# Reading an antibody interface with YhbY

The target is the bacterial ribosome assembly RNA-binding protein YhbY: MITTKQRSQLKALANTLKPTVIIGKGDLTDNIINEIEVGLYNHEIVKVSALKSCESSARDMCDDVCRVLGCDPVIVVGNRFVVYKPTDKKDFEHLL

The starting antibody Fv, numbered sequentially along its heavy (H:) and light (L:) chains, is: VH: QVQLQQSGPELVKPGASVKISCKASGYTFADHAMSWVKQRPGEGPEWIGRIWPLIDLTSSTGKFKDKATLTADKSSNTAYIHLSSLTSEDSAVYFCARGGHNLFMNYWGQGTTLTVSS VL: DIQMTQSPASLSASVGEAVTITCRLSENVYDLLAWYQQKQGKSPQLLVYRASNLAEGVPSRFSGSGSGTQFSLKINSLQPEDFGTYYCQHNLNSPLTFGGGTKLEIK

The two are predicted to dock like this:
């Protein structure tokens, strides 16, 4: 679990990110979880946008993603959330 | 030590249903996805789908949508596959396999042989 | 669905030889490819995950390589216990399809 200082560093980066994963009517699906995990592996940080058609809140889906993928919540704002996980990708320059 | 113990072989008639179990030990059952795989004699494995027990999220291949139902009982650390309306095409070995997305399927059950015959 | 083509479908080789098995995919899966070994009557066993990482306990004579749409599994200094069938599998999206297999027989 990341520290308060680490979360603040990641929040600053998160403000500049564009969402790369969009969640629609079906809420979390296996393919959405796959997309987030690929993003975490390649970049360590992923911004997710939940469309208004979702039944679950962005907060609830963020919590579920973090439990399933073992990642940390960075921020939840409106219909968006950001998650972080250090990657084991070789030669990657880590964010923290 | 991670172990996946499947229920024993099944011999059933066409039209019947069967429920195959996969009991997990050696890890926190709810924290990992469980996949199910079908393999007919002389053929390669065929991924059926998986379940994330922590959030009761399931997915399956469209081919198995009306054939297979995946469930999990967190209190008994057991995953299940329920196969319905059985035909001879369903005769196969069925495996459970644990693994997250990054590790693929790194632990496998011993397999359960299903025979559907008249 | 992502189409996966393994080659060769079968091969025979002698103990001590090196063999290479390939997996071609219809779509870019980045490094999201695994290799499994299956002995007759047994469950598949993971050999390689994410293209090039050896699973725990797998001998160093196994190596995986490739990315995108073409991947290879190499077995150096083939041992008698290496006979069996080898499968690739992608993990880009559902369905997580397997290749058709490569049957390896030891002379």
């Amino acid at each position: 679990m990341i520290t308060t200082k680490q979360r603040s560093q990641l929040k600053a980066l998160a403000n500049t990110l564009k969402p790369t994963v969009i969640i629609g009517k079906g809420d979390l699906t296996d393919n959405i979880i796959n997309e987030i995990e690929v993003g975490l592996y390649n970049h360590e940080i992923v911004k997710v946008s939940a469309l208004k058609s979702c039944e679950s809140s962005a907060r609830d889906m963020c919590d579920d993603v973090c439990r399933v993928l073992g990642c940390d919540p960075v921020i939840v704002v409106g219909n968006r959330f950001v998650v972080y996980k250090p990657t084991d990708k070789k030669d990657f320059e880590h964010l923290l | 030590q991670v172990q996946l113990q499947q229920s024993g072989p099944e011999l059933v008639k066409p039209g019947a249903s069967v429920k195959i179990s996969c009991k997990a030990s050696g890890y926190t059952f709810a924290d990992h996805a469980m996949s199910w795989v079908k393999q007919r004699p002389g053929e390669g494995p065929e991924w059926i789908g998986r379940i994330w027990p922590l959030i009761d999220l399931t997915s399956s291949t469209g081919k198995f949508k009306d054939k297979a139902t995946l469930t999990a009982d967190k209190s008994s650390n057991t995953a299940y596959i329920h196969l319905s309306s059985l035909t001879s095409e369903d005769s196969a070995v069925y495996f459970c396999a644990r693994g997250g997305h990054n590790l693929f399927m790194n632990y496998w059950g011993q397999g359960t042989t299903l025979t559907v015959s008249s | 669905d992502i189409q996966m083509t393994q080659s060769p479908a079968s091969l025979s080789a002698s103990v001590g030889e090196a063999v290479t098995i390939t997996c071609r995919l219809s779509e870019n899966v980045y490094d999201l490819l695994a290799w499994y070994q299956q002995k007759q009557g047994k469950s598949p066993q993971l050999l390689v995950y994410r293209a090039s990482n050896l699973a725990e306990g797998v001998p160093s004579r196994f190596s995986g390589s490739g990315s995108g749409t073409q991947f290879s599994l190499k077995i150096n200094s083939l041992q008698p216990e290496d006979f069996g069938t080898y499968y690739c599998q992608h993990n880009l999206n559902s369905p997580l399809t397997f290749g058709g297999g490569t049957k390896l027989e030891i002379k």

All structures and binding outcomes here come from computation, and none from measurement.

## Around the target's Asp30 and Asn31

Does H:D31M + H:I55V + L:S94R weaken or strengthen binding to the target? It is predicted to weaken it relative to the parent, the best design so far. H:Met31 gains packing against the target's Arg67, and H:Val55 adds Val68 to its contact with Asp64 (unprefixed residues are the target's). However, L:Ser94 hydrogen-bonds to both Asp30 and Asn31, while L:Arg94 holds only Asn31. That loss may outweigh the packing, and the starting design remains the parent.

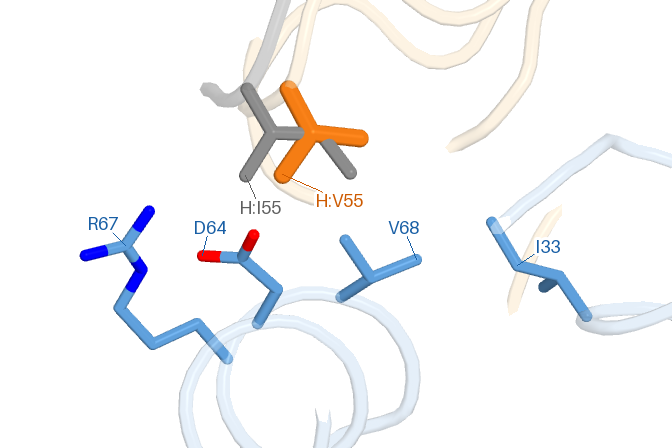
H:I55V near Asp64, Arg67 and Val68, with the old side chain gray, the new one orange and target residues blue. Here and below, any dashes link polar atoms that lie close in one sampled model; some don't hold up in repeat predictions, and the text doesn't count them.

With H:S59V + L:N53Y + L:S94K, is binding tightened or loosened? Loosened, by the look of the model, so the parent stays. H:Val59 rests against Asp30 as serine did, and L:Tyr53 gains a hydrogen bond to the Asp88 backbone. L:Lys94, like arginine, bonds only to Asn31, hinting that a long cation fits here less well than serine.

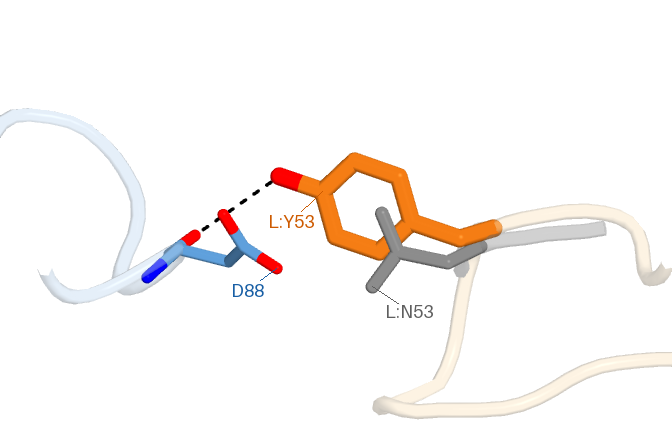
L:N53Y beside Asp88, with the old binder laid onto the new pose.

## CDR-L1 and neighbouring loops

True or false: L:Y30N + L:L32I + L:S52G makes the antibody a weaker binder. False, it is predicted to become a stronger one, and this mutant is the new parent. Neither residue at L:30 has a steady target contact, L:Ile32 lies against Val38 as leucine did, and L:Gly52 gives up a faint touch on Lys90. The contacts do not explain the gain.

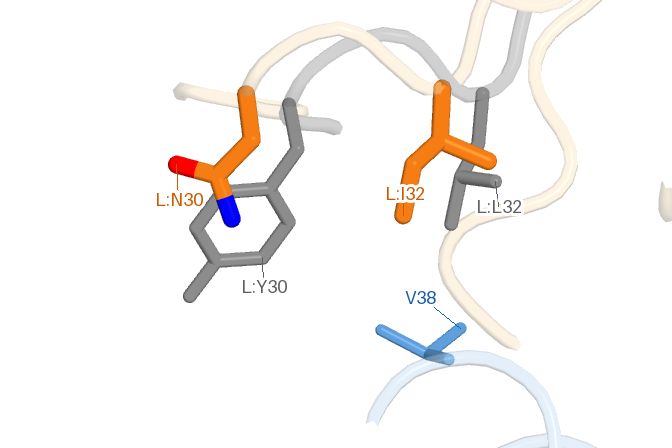
L:L32I and L:Y30N, shown with Val38.

Does L:I32N improve binding, or is it a liability? It greatly improves predicted binding and is carried forward. L:Ile32 sits against Val38, whereas the polar L:Asn32 only grazes it. Elsewhere, H:Asp31 gains packing on Arg67 and H:Leu103 on Leu69, while the L:Arg50 salt bridge to Asp88 and the L:Ser94 hydrogen bond to Asp30 disappear. Shedding a hydrophobic contact here may let the heavy chain seat better.

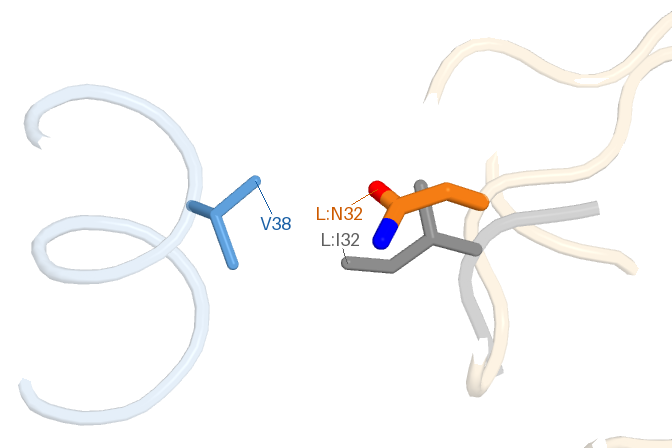
L:I32N beside Val38.

Is H:G99E + H:M105P + L:G52D favourable or unfavourable for binding? Neither; it looks neutral in the prediction, and the parent is kept. The two CDR-H3 positions make no steady target contact before or after. L:Asp52 settles against Lys90 and L:Ser94 regains its bond to Asp30, with no net benefit.

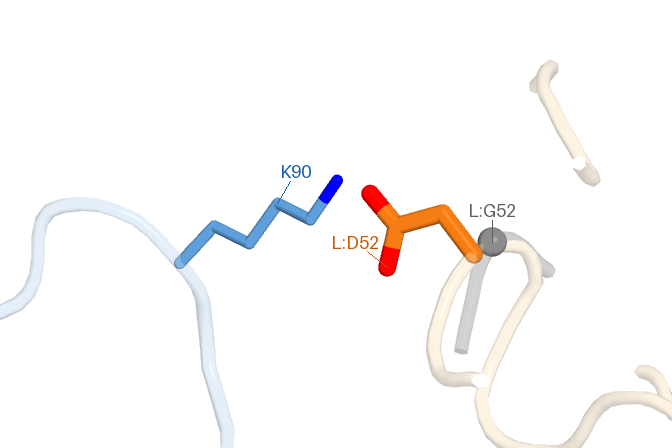
L:G52D beside Lys90.

## CDR-H2 and the target's helices

Does H:L54R + H:H101L + L:D31G weaken or strengthen binding? It sharply weakens computed binding and is set aside. H:Leu54 lies across Asp64, Arg67 and Val68; arginine keeps only Arg67 and puts two positive charges close together. H:His101 hydrogen-bonds to the Val68 backbone and nestles against Val68, Leu69 and Gly70, but leucine retains only its backbone bond to Lys85. L:Gly31 loses the hydrogen bond and packing with Tyr41, and the H:Asp31 salt bridge to Arg67 also goes. Any of these could contribute.

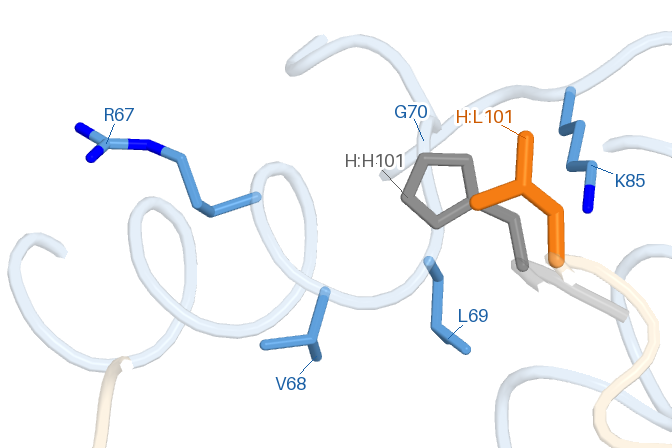
H:H101L with Val68, Leu69, Gly70 and Lys85.

With H:R50I + H:L54T + L:D31S, is binding tightened or loosened? Much loosened, going by the prediction, so nothing is carried forward. The mutant cannot be placed reliably on the target, leaving only the old contacts as clues. Isoleucine cannot form the H:Arg50 salt bridge to Asp30, threonine offers less hydrophobic surface than H:Leu54, and serine may fall short of Tyr41.

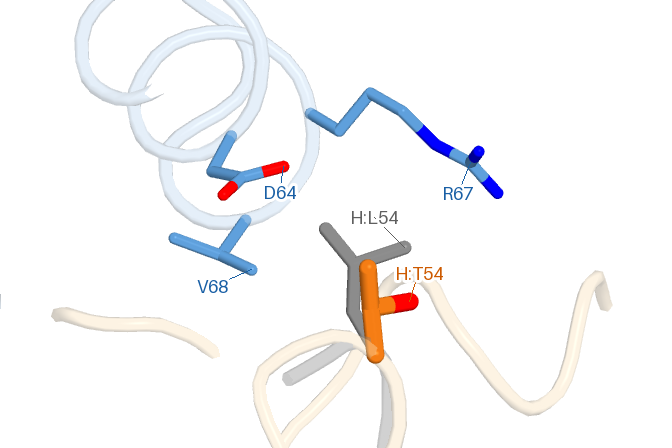
H:L54T near Asp64, Arg67 and Val68, with the mutant laid onto the parent's pose.

True or false: H:T28E + H:W52K + H:L57N makes the antibody a weaker binder. True, it is modelled as far weaker, with no trustworthy pose, and the parent stands. H:Thr28 merely brushes Arg67, but H:Trp52 hydrogen-bonds to Asp30 while covering Ile33 and Val68, and H:Leu57 leans on Thr29. A flexible lysine is probably a poor substitute for a flat ring on that hydrophobic patch.

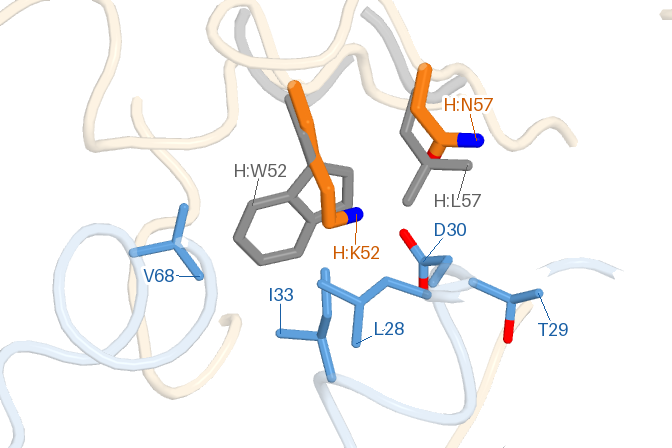
H:W52K and H:L57N near Thr29, Asp30, Ile33 and Val68, with the mutant laid onto the parent's pose.

Does H:S59R + H:N102T + L:N53D improve binding, or is it a liability? It is a large predicted liability and is dropped. H:Arg59 still touches Asp30, but loses serine's hydrogen bond and forms no salt bridge. H:Thr102 stays as marginal as asparagine, and L:Asp53 loses faint contacts with Asp88 and Lys90. CDR-L3 gains hydrogen bonds, yet heavy-chain packing on Leu28, Asp64 and Arg67 slips away, perhaps because arginine crowds CDR-H2.

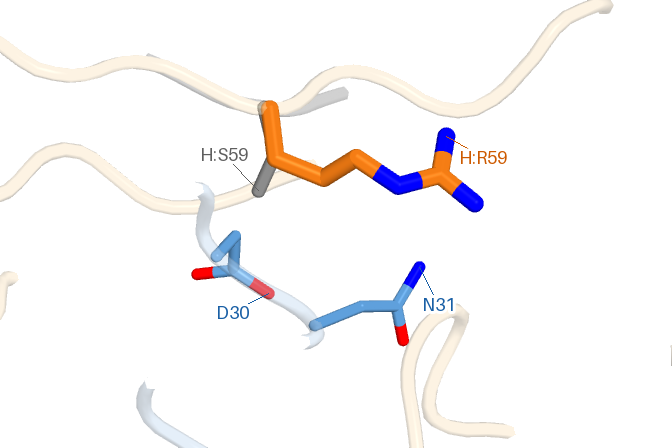
H:S59R beside Asp30 and Asn31.

## The light-chain edge and CDR-H3

Is L:N32L + L:N53R + L:L92Y favourable or unfavourable for binding? Strongly unfavourable in the model, so the parent is unchanged. Locally, each mutation looks attractive: L:Leu32 restores packing on Val38, L:Arg53 gains a salt bridge and a hydrogen bond with Asp88, and L:Tyr92 bonds to Asn34 through its backbone. But H:His101 loses its bond to the Val68 backbone. This fits the idea that a hydrophobic L:32 hinders heavy-chain seating, though it is not isolated here.

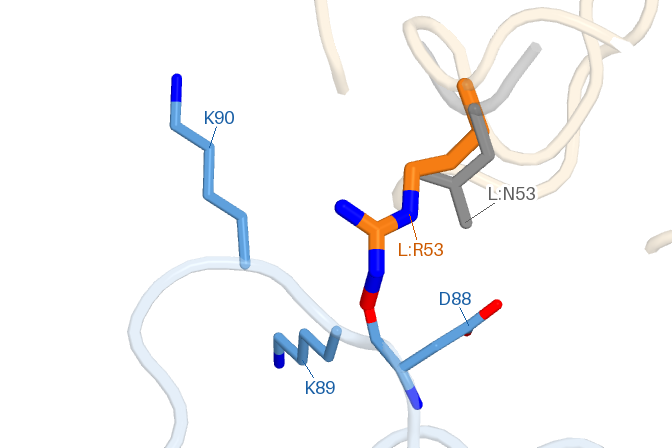
L:N53R near Asp88, Lys89 and Lys90.

Does L:N91Q weaken or strengthen binding? Neither; predicted binding is steady, and asparagine stays. L:Asn91 only skims Asn34, while L:Gln91 makes a backbone hydrogen bond to it. That bond needs no particular side chain, and the longer amide apparently adds little.

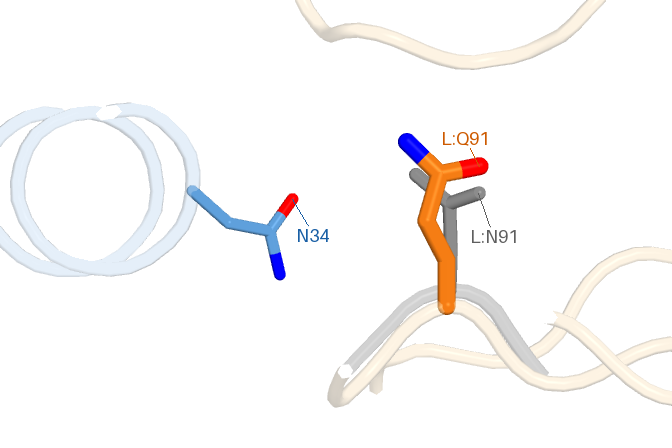
L:N91Q beside Asn34.

With H:L54V + H:H101P + L:V29T, is binding tightened or loosened? Greatly loosened, the model suggests, and the parent remains. The shorter H:Val54 no longer reaches Asp64. H:Pro101, like leucine earlier, keeps the backbone bond to Lys85 but abandons Val68, Leu69 and Gly70. L:29 has no steady contact either way. H:Asp31 also loses its grip on Arg67, and scattered new packing seems unable to compensate.

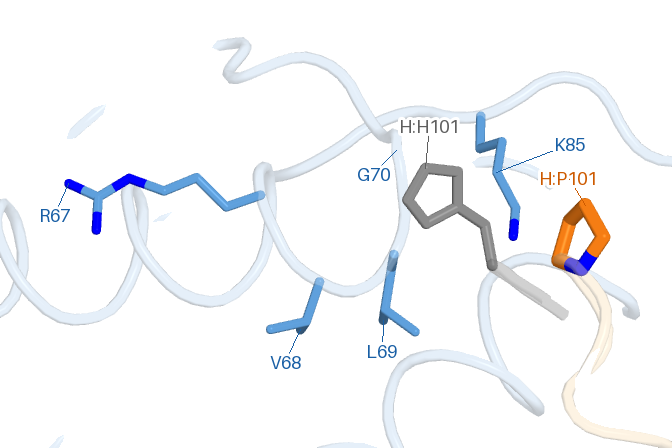
H:H101P with Val68, Leu69, Gly70 and Lys85.

True or false: H:L103N + L:G52E + L:N53W makes the antibody a weaker binder. True, it is expected to be much weaker and is not kept. H:Leu103 fits against Asn34, Glu37 and Leu69, whereas asparagine loses Leu69 and hardly meets the others. L:Glu52 finds no steady partner, while L:Trp53 bonds to Tyr41 and rests on Lys90. Heavy-chain packing on Leu28, Asp64 and Val68 also thins, which probably matters more than these light-chain gains.

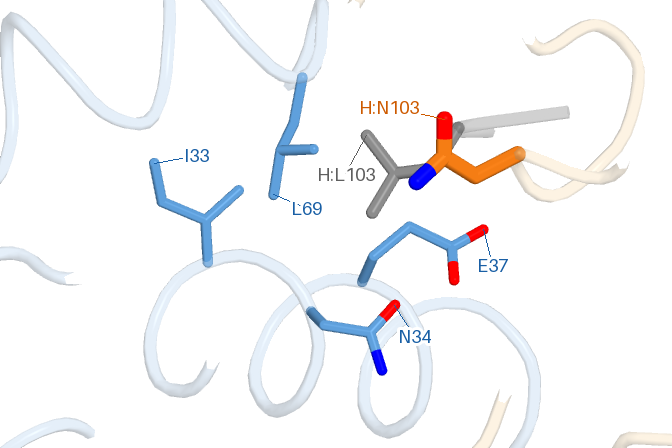
H:L103N near Asn34, Glu37 and Leu69.

## CDR-H2 and CDR-L3

Does H:W52Y + H:G99E + L:P95I improve binding, or is it a liability? It improves computed binding, and the mutant becomes the parent. H:Tyr52 keeps tryptophan's hydrogen bond to Asp30 and its cover of Ile33 and Val68, and adds packing on Asp30. H:99 and L:95 have no steady target contacts, but L:Ser94 now bonds to Asn31 and the Asp30 backbone, and L:Asn53 to the Asp88 backbone. H:Leu54 lets go of Val68. Replacing proline may reshape CDR-L3, although no single mutation can take the credit.

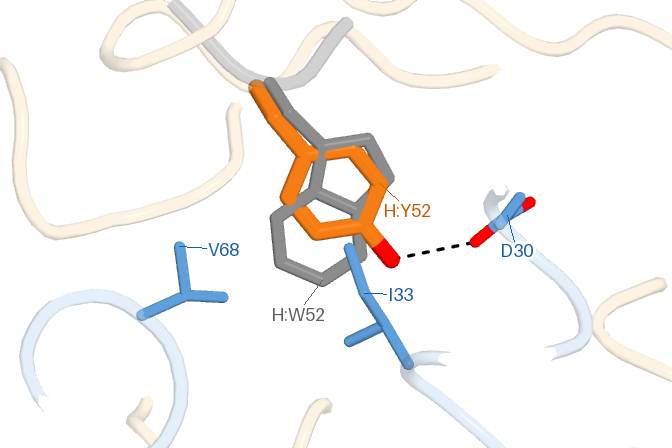
H:W52Y with Asp30, Ile33 and Val68.

Is H:L54K favourable or unfavourable for binding? Highly unfavourable by prediction, with no dependable pose, so leucine stays. H:Leu54 lies against Asp64 and Arg67, and lysine would bring a positive charge near that arginine. Since mutants carrying threonine or valine here also fare badly, leucine's size and hydrophobicity may matter as well as its neutrality.

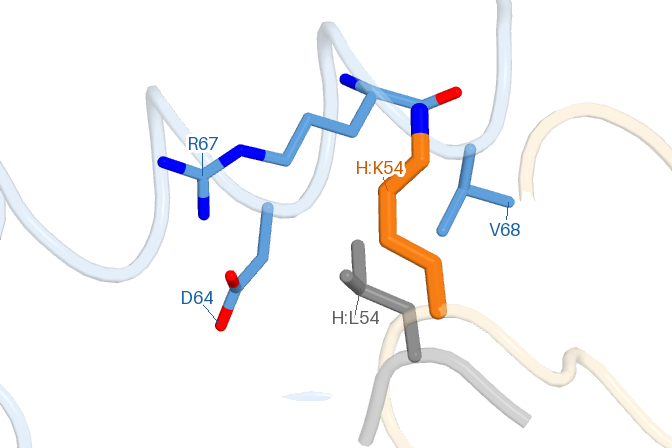
H:L54K near Asp64, Arg67 and Val68.

Does L:N93A weaken or strengthen binding? Neither; modelled binding holds steady, and the parent is retained. Asparagine and alanine both just brush Asn31, so the amide appears dispensable.

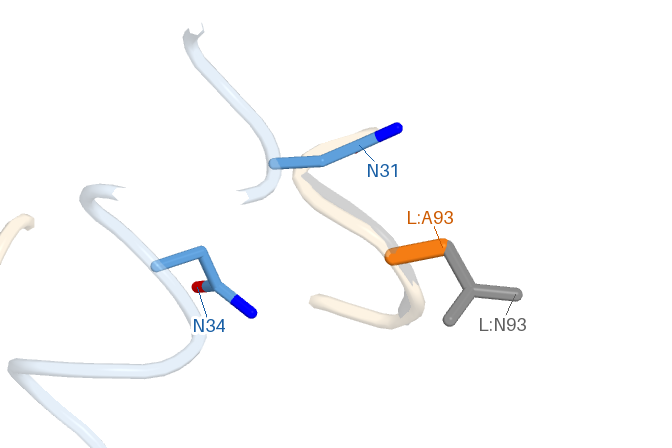
L:N93A near Asn31 and Asn34.

With H:Y52F + L:G52S + L:S94K, is binding tightened or loosened? Markedly loosened in the prediction, which finds no convincing pose, and the parent stays. Phenylalanine lacks the hydroxyl that lets H:Tyr52 bond to Asp30, and lysine displaces L:Ser94 from its place beside Asp30 and Asn31. L:Gly52 has only a glancing contact with Lys90. Disturbing Asp30 from both chains is a plausible cause.

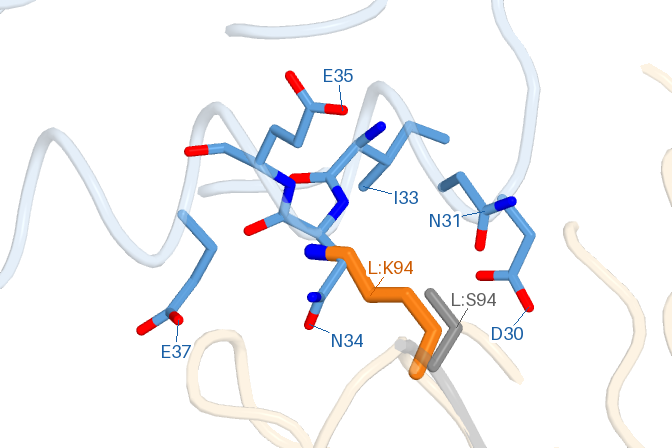
L:S94K near Asp30, Asn31 and Asn34, with the mutant laid onto the parent's pose.

## What YhbY wants from a binder

The best design carries H:W52Y + H:G99E + L:Y30N + L:L32N + L:S52G + L:P95I. It has a confidently modelled interface and is predicted to bind far better than the starting antibody.

Its sequence is: VH: QVQLQQSGPELVKPGASVKISCKASGYTFADHAMSWVKQRPGEGPEWIGRIYPLIDLTSSTGKFKDKATLTADKSSNTAYIHLSSLTSEDSAVYFCAREGHNLFMNYWGQGTTLTVSS VL: DIQMTQSPASLSASVGEAVTITCRLSENVNDNLAWYQQKQGKSPQLLVYRAGNLAEGVPSRFSGSGSGTQFSLKINSLQPEDFGTYYCQHNLNSILTFGGGTKLEIK

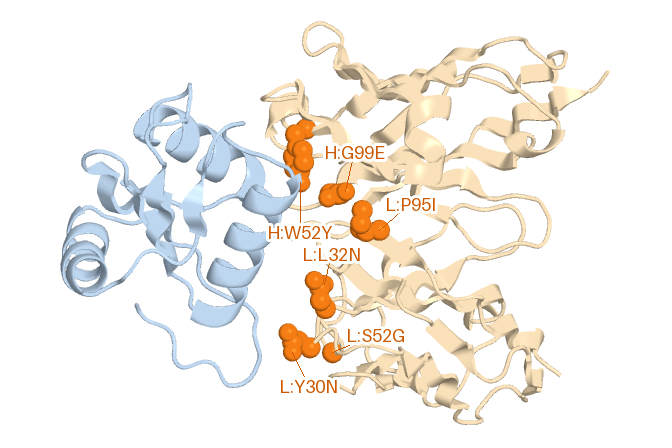
The final complex, with the target pale blue, the binder pale orange and side chains that differ from the start as orange spheres.

The predictions favor surrounding Asp30 with polar partners: a salt bridge from H:Arg50, small hydroxyl side chains at H:59 and L:94, and an aromatic hydrogen-bond donor at H:52 that also covers Ile33 and Val68.

Along the helix bearing Asp64 to Leu69, they favor leucine at H:54, aspartate at H:31 paired with Arg67, histidine at H:101 bonding to the Val68 backbone, and hydrophobic H:Leu103 against Leu69. On the light chain, L:Asp31 holds Tyr41, L:Arg50 pairs with Glu37, and L:32 does best as polar asparagine. L:91 and L:93 tolerate the substitutions tried.

The models argue against positive charge at H:54, long cations at H:59 or L:94, a hydrophobic L:32, and gaining contacts near Asp88 and Lys90 at the heavy chain's expense. The effects of L:I32N and H:L54K are seen in isolation; most other preferences are inferred from mutations made together.